Designing a minibinder against a bacterial STAS/SEC14 domain protein

A tryptophan on one of the target's helices is the landmark of this site, with leucines, methionines and a few charged residues around it and a second tryptophan on another helix. The target is a STAS/SEC14 domain-containing protein from a BD1-7 clade bacterium, and the binder is a helical protein of 91 residues. All structures and binding effects here are a prediction model's presumably sensible guesses, and none has been measured.

Target sequence: MIRLLPESHDDILMVQASHKLTATDYKETFEPALQSRINEYGHIDLMFSFTDDFDGFELGAMWEDAKFGLSHRHNFHKIALVGLPNSMRWLTKAGTSMLDFEVKNFEIGQEKEAESWLTVH

Starting binder: SEEEKKMKKELKEVEEIVEEVLEEADDIDPDDDEALLSLFAAIVKRVVKKIAKNPGKGKKIYKKHKPSLEFYAAHYLVLLVEEKKEKKKKQ

At the start, the binder's second and third helices surround the landmark, target Trp63, while its first and third helices meet target Trp90. Each design edits the binder of the best design so far and is compared with it.

The first design has tryptophan in place of both Met7 and Asp33, and predicted binding is much weaker. Met7, in the first helix, lies against target Trp90. Asp33, in the second, hydrogen-bonds to target Trp63 and forms a salt bridge with target Lys67, which tryptophan cannot do. The model no longer places the binder reliably, and either edit could be responsible.

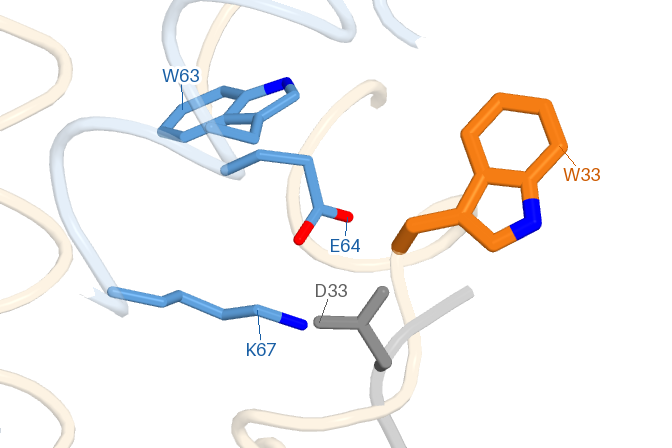
Tryptophan in place of Asp33 near target Trp63, Glu64 and Lys67, with the old side chain gray, the new one orange and the target's residues blue. These views use one predicted model apiece and draw its polar contacts as dashes; some don't hold up in repeat predictions, and the text doesn't count them.

With isoleucine in place of Met7, glutamate in place of Leu37 and leucine in place of Glu70, the design comes out behind in the prediction. The new side chains keep their respective target partners, Trp90, Trp63 and Met62. Binder His75 gains a hydrogen bond to target Asp65, but binder Asp33 loses its bond to target Trp63 and binder Phe40 leaves target Met62. A charge at position 37 may sit poorly beside the tryptophan ring.

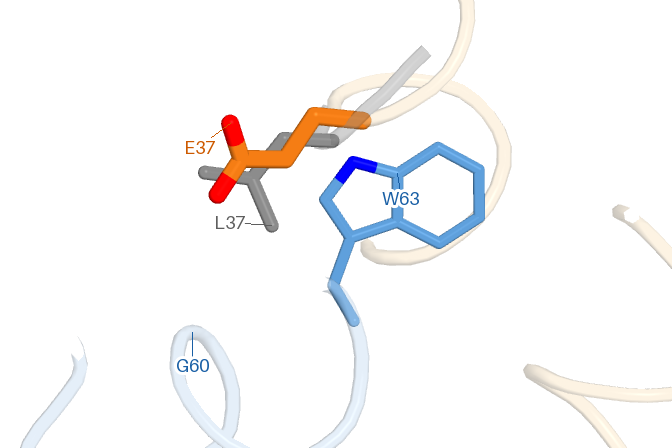
Glutamate in place of Leu37, with target Gly60 and Trp63.

Isoleucine in place of Tyr72 and tryptophan in place of Leu77 make predicted binding far weaker. These third-helix positions originally touch target Met98 and Trp63, respectively, and the edited binder has no dependable placement. One edit removes a ring and the other adds a large one, so a gap and crowding are both plausible.

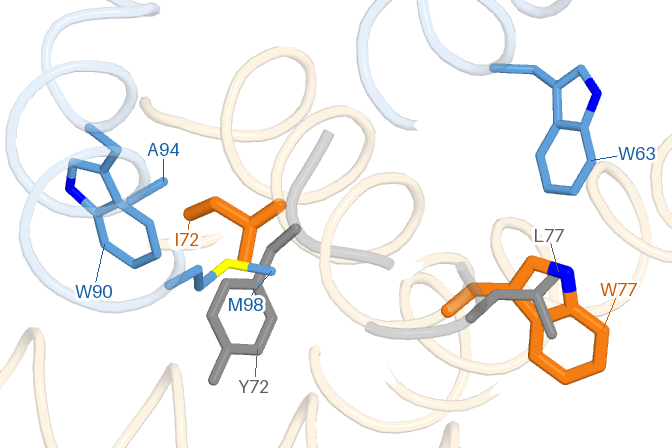
Isoleucine in place of Tyr72 and tryptophan in place of Leu77, with target Trp63, Trp90, Ala94 and Met98.

The next design, with alanine in place of Leu11, asparagine in place of Phe40 and valine in place of Phe71, falls far behind in the prediction. Leu11 touches target Trp90, Phe40 covers target Leu59, Met62 and Trp63, and Phe71 nestles among target Phe57, Met62, Asp65 and Leu91. Shrinking a hydrophobic side chain on every helix probably removes too much buried surface, and no convincing complex forms.

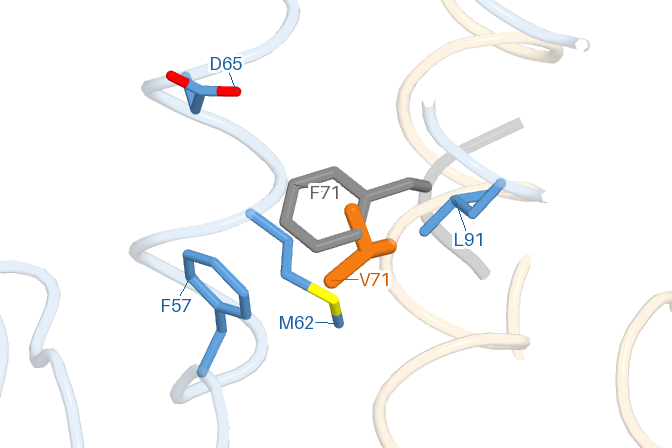
Valine in place of Phe71, with target Phe57, Met62, Asp65 and Leu91.

Proline in place of Leu36, asparagine in place of Leu37 and serine in place of Val44 leave predicted binding much weaker. The leucines rest against target Trp63 and the valine against target Leu59. The binder's position becomes uncertain, perhaps because the second helix loses much of its greasy face, and proline may also distort it.

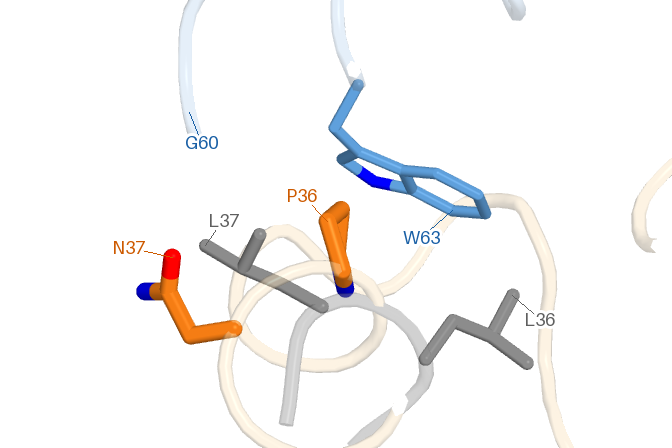
Proline in place of Leu36 and asparagine in place of Leu37, overlaid on the earlier design's pose, with target Gly60 and Trp63.

A design with tryptophan in place of Phe40, arginine in place of Pro67 and aspartate in place of Ser68 comes out far behind in the prediction. Pro67 fits against the target loop at Ser87 and Met88, and Ser68 hydrogen-bonds to the backbone of that serine. New charges there, or a larger ring against target Leu59, Met62 and Trp63, could explain why the model cannot settle on a binding arrangement.

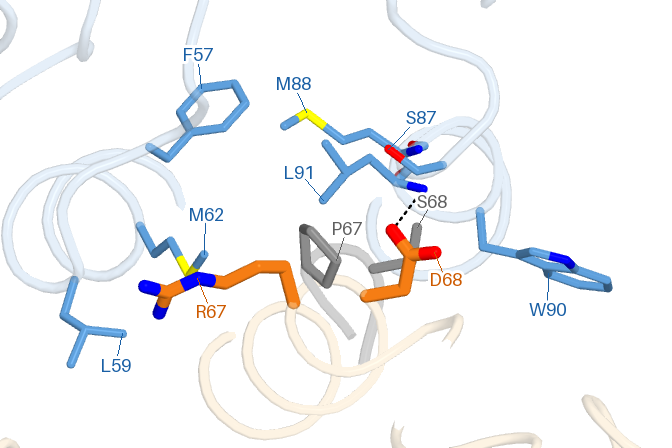
Aspartate in place of Ser68 and arginine in place of Pro67, with target residues including Ser87, Met88, Trp90 and Leu91.

With phenylalanine in place of Leu37, leucine in place of Ala41 and isoleucine in place of Leu79, predicted binding is stronger. Phe37 keeps target Trp63 and extends to target Leu59 and Gly60. Leu41 reaches target Leu59, where alanine had no consistent contact, and Ile79 meets target Met98, whereas leucine only grazed target Leu70. Binder Glu70 also gains target Leu59, though binder Phe40 loses target Met62. Wider hydrophobic coverage is the likely benefit, with no one edit isolated, and all three are carried forward.

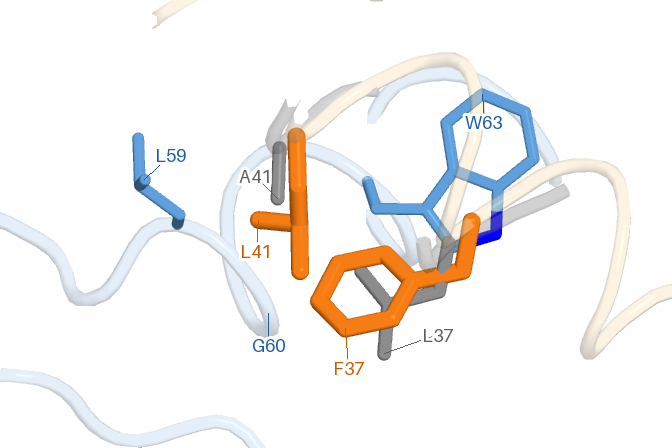
Phenylalanine in place of Leu37 and leucine in place of Ala41, with target Leu59, Gly60 and Trp63.

Phenylalanine in place of both His65 and Leu77, with serine in place of Ala74, puts the design far behind in the prediction. His65 lies against target Trp90, but Phe65 only brushes target Ser87. Ser74 touches target Met62 and Phe77 stays on target Trp63, while binder Asp33 loses its hydrogen bond to that tryptophan. Disturbing the fit at both target tryptophans may account for the drop.

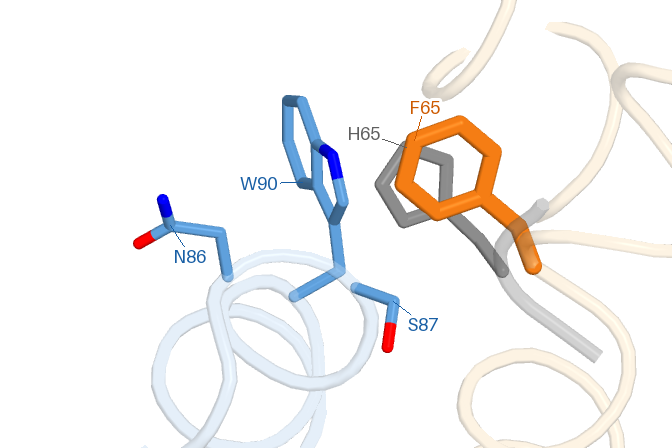
Phenylalanine in place of His65, with target Asn86, Ser87 and Trp90.

Arginine in place of Glu70 leaves predicted binding about the same. Both touch target Leu59 and Met62, which suggests that the carbon stem makes the contact and the sign of the charge matters little. The edit is not kept.

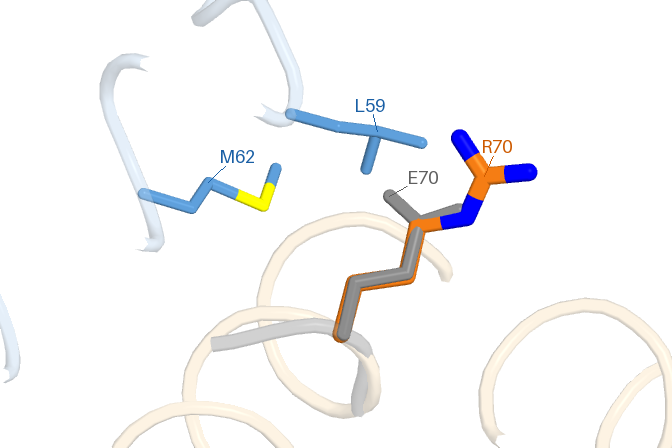
Arginine in place of Glu70, with target Leu59 and Met62.

Leucine in place of Ala42 and glutamine in place of Glu70 bring the design out ahead in the prediction. Gln70 keeps target Leu59 and Met62, and position 42 has no lasting target contact before or after, so the contacts do not explain the gain. A neutral amide may suit these nonpolar neighbours, or Leu42 may steady the binder's fold. Both edits join the best design so far.

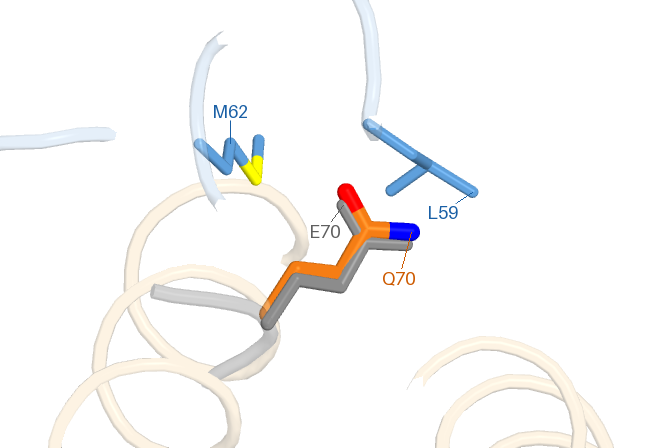
Glutamine in place of Glu70, with target Leu59 and Met62.

Predicted binding is far weaker with leucine in place of Tyr72 and isoleucine in place of Ala74. Tyr72 spans target Ala94 and Met98, while Ala74 lightly touches target Met62, Trp63 and Ala66. No trustworthy placement remains, possibly because the ring is missed or because isoleucine crowds a spot that alanine fits.

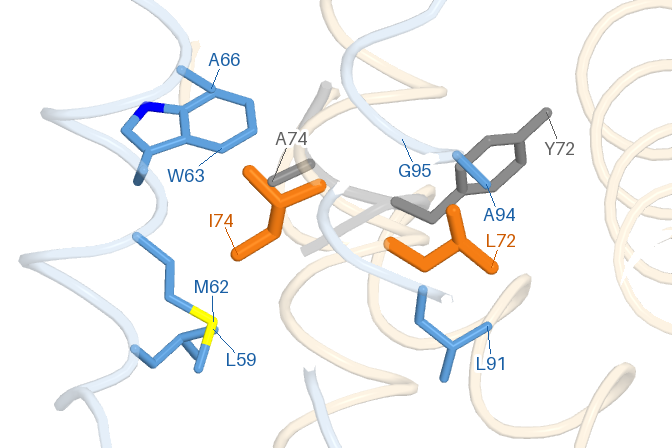
Isoleucine in place of Ala74 and leucine in place of Tyr72, with target residues including Met62, Trp63, Ala66 and Ala94.

With alanine in place of Glu4, leucine in place of Met7 and threonine in place of Val44, the design is behind in the prediction. Ala4 gives up glutamate's salt bridge to target Lys93 and its contact with target Trp90. Leu7 stays against that tryptophan, now joined by binder Leu11, and Thr44 still touches target Leu59. The lost charge pair is a plausible cause, as is the more polar side chain at 44.

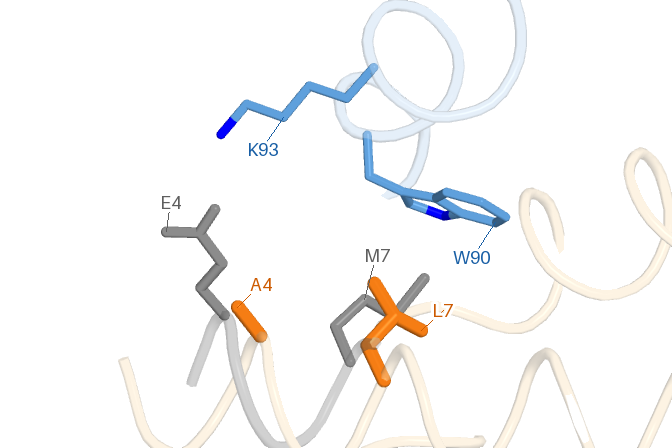
Alanine in place of Glu4 and leucine in place of Met7, with target Trp90 and Lys93.

Methionine in place of Phe71 comes out roughly level in the prediction. It reaches the same target residues, Phe57, Met62, Asp65 and Leu91, so a long, flexible hydrophobic chain can apparently stand in for the ring here. Phe71 stays.

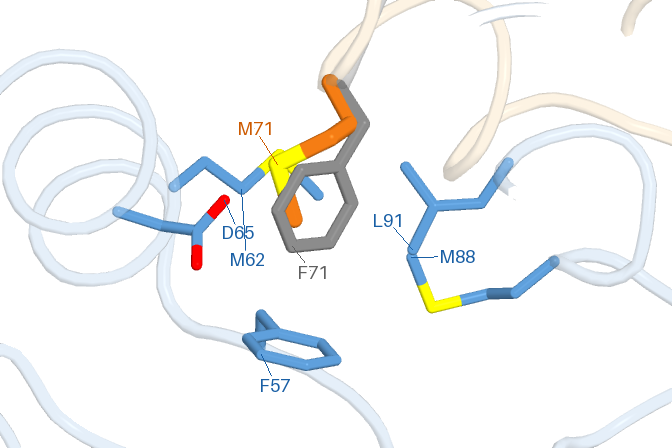
Methionine in place of Phe71, with target Phe57, Met62, Asp65, Met88 and Leu91.

Arginine in place of Tyr76 makes little difference to predicted binding. Either side chain lies against target Met98, a contact that arginine's long stem can probably supply as well as a ring. Tyr76 is retained.

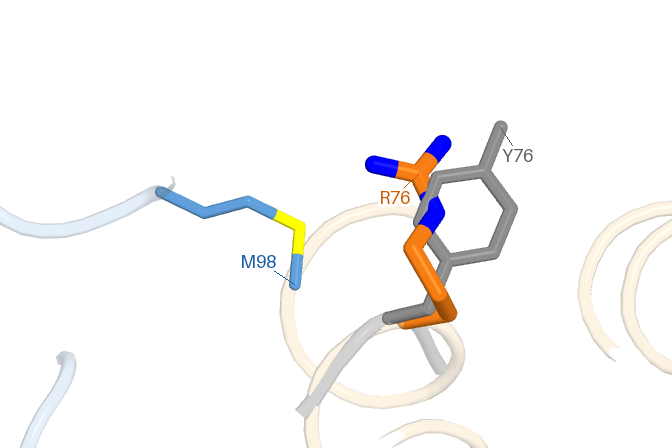
Arginine in place of Tyr76, with target Met98.

Phenylalanine in place of Leu36, leucine in place of Lys64 and aspartate in place of Val78 give much weaker predicted binding. Leu36 touches target Trp63, Lys64 only skims target Ser87, and Val78 sits among target Trp63, Ala66, Lys67 and Leu70. The model finds no reliable fit, and burying a charge in valine's largely nonpolar niche is the likeliest suspect, though it is not tested alone.

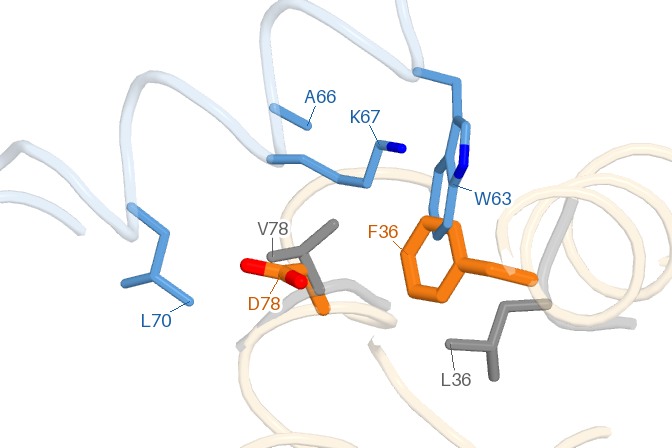
Aspartate in place of Val78 and phenylalanine in place of Leu36, overlaid on the earlier design's pose, with target Trp63, Ala66, Lys67 and Leu70.

Tyrosine in place of His75 makes predicted binding stronger. Histidine touches target Ala66 and Met98. Tyrosine keeps those, adds target Leu99, and both lies against and hydrogen-bonds to target Asp65. A longer aromatic side chain with a polar tip seems well matched to a hydrophobic patch bordered by an acid. This single edit is carried forward.

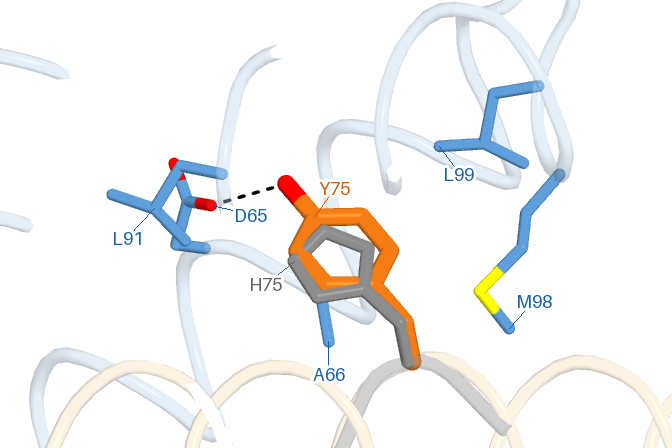
Tyrosine in place of His75, with target Asp65, Ala66, Leu91, Met98 and Leu99.

A design with alanine in place of Ser68 and methionine in place of Phe71 comes out behind in the prediction. Ala68 touches target Met88, Trp90 and Leu91 but cannot make serine's hydrogen bond to the backbone of target Ser87. Met71 loses target Asp65, and binder Phe37, Pro67 and Tyr76 also shed contacts. Since methionine alone was neutral in an earlier design, suspicion falls on the missing hydroxyl, though the edits may interact.

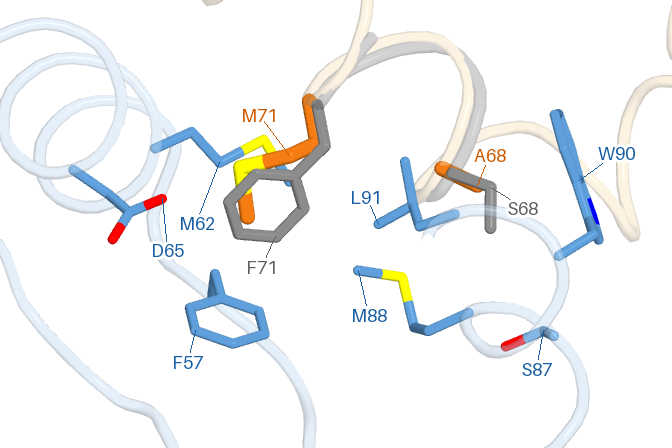
Methionine in place of Phe71 and alanine in place of Ser68, with target residues including Phe57, Met62, Asp65, Ser87 and Leu91.

With phenylalanine in place of Gln70 and methionine in place of Phe71, predicted binding is much weaker. The binder shifts, and neither position holds a steady contact with the target patch around Met62. Binder Phe37 and Leu41 also leave target Leu59, and binder His65 leaves target Trp90. A rigid ring at 70 may not fit where flexible polar chains do, at least alongside Met71.

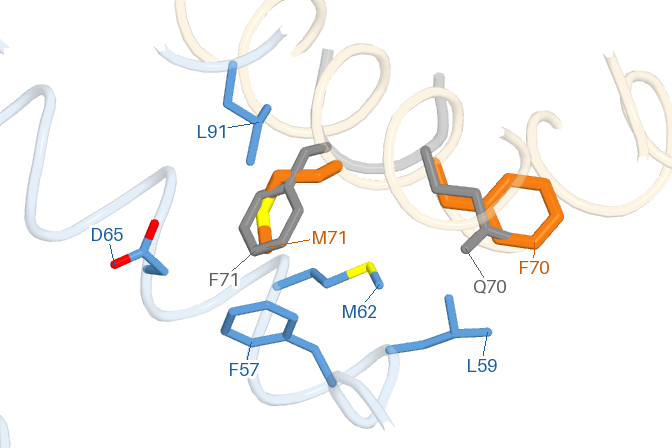
Methionine in place of Phe71 and phenylalanine in place of Gln70, with target Phe57, Leu59, Met62, Asp65 and Leu91.

Leucine in place of Met7, aspartate in place of Pro67 and alanine in place of Ser68 put the design behind in the prediction. Leu7 keeps target Trp90, and Asp67 keeps target Met88 while trading target Ser87 for Met62. Ala68 again lacks the hydrogen bond to the target Ser87 backbone. Binder His65 makes one instead but leaves target Trp90, and binder Phe37 and Tyr75 lose target Leu59 and Met98, respectively. The rearranged loop contact appears to be a poor exchange.

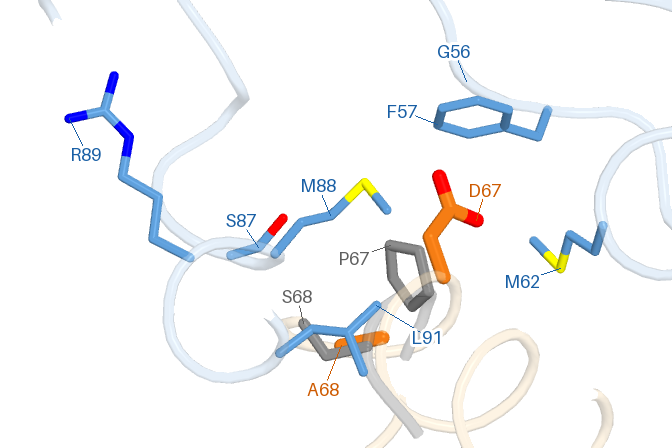
Aspartate in place of Pro67 and alanine in place of Ser68, with target residues including Met62, Ser87, Met88 and Leu91.

The best design overall carries Phe37, Leu41, Leu42, Gln70, Tyr75 and Ile79. Its predicted binding is far stronger than that of the starting binder, and its interface is modelled with confidence.

Final binder: SEEEKKMKKELKEVEEIVEEVLEEADDIDPDDDEALFSLFLLIVKRVVKKIAKNPGKGKKIYKKHKPSLQFYAAYYLVILVEEKKEKKKKQ

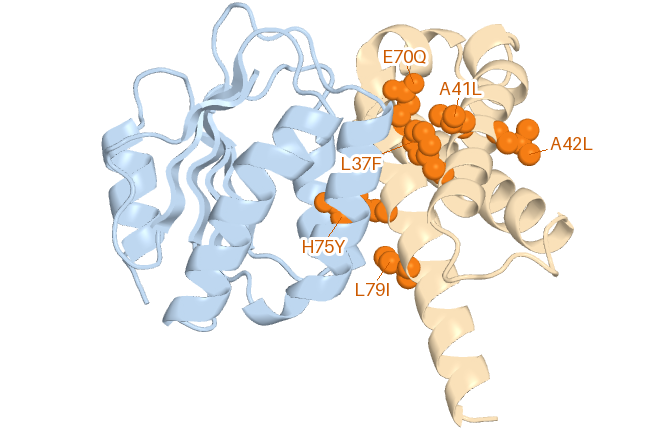
The final complex, with the target pale blue, the binder pale orange and the side chains that differ from the start as orange spheres.

The predictions favor broad hydrophobic cover of target Leu59 and Trp63, supplied by binder Leu36, Phe37, Phe40, Leu41, Val44, Leu77 and Val78. Binder position 71 suits a large hydrophobic side chain, while Tyr72 and Ile79 cover target Met98. The clearest single preference is tyrosine at binder position 75, which combines hydrophobic contact with a hydrogen bond to target Asp65. Binder position 70 does well with a flexible polar chain, and 76 accepts tyrosine or arginine.

The favored designs also keep binder Asp33 paired with target Trp63 and Lys67, binder Glu4 with target Lys93, binder Met7 and His65 against target Trp90, and binder Pro67 and Ser68 at the target Ser87 loop. The predictions argue against making the hydrophobic face smaller or more polar, removing those polar links, or adding bulk at binder positions 70, 74 and 77. These cautions come from combined edits, so they are less certain for any one position.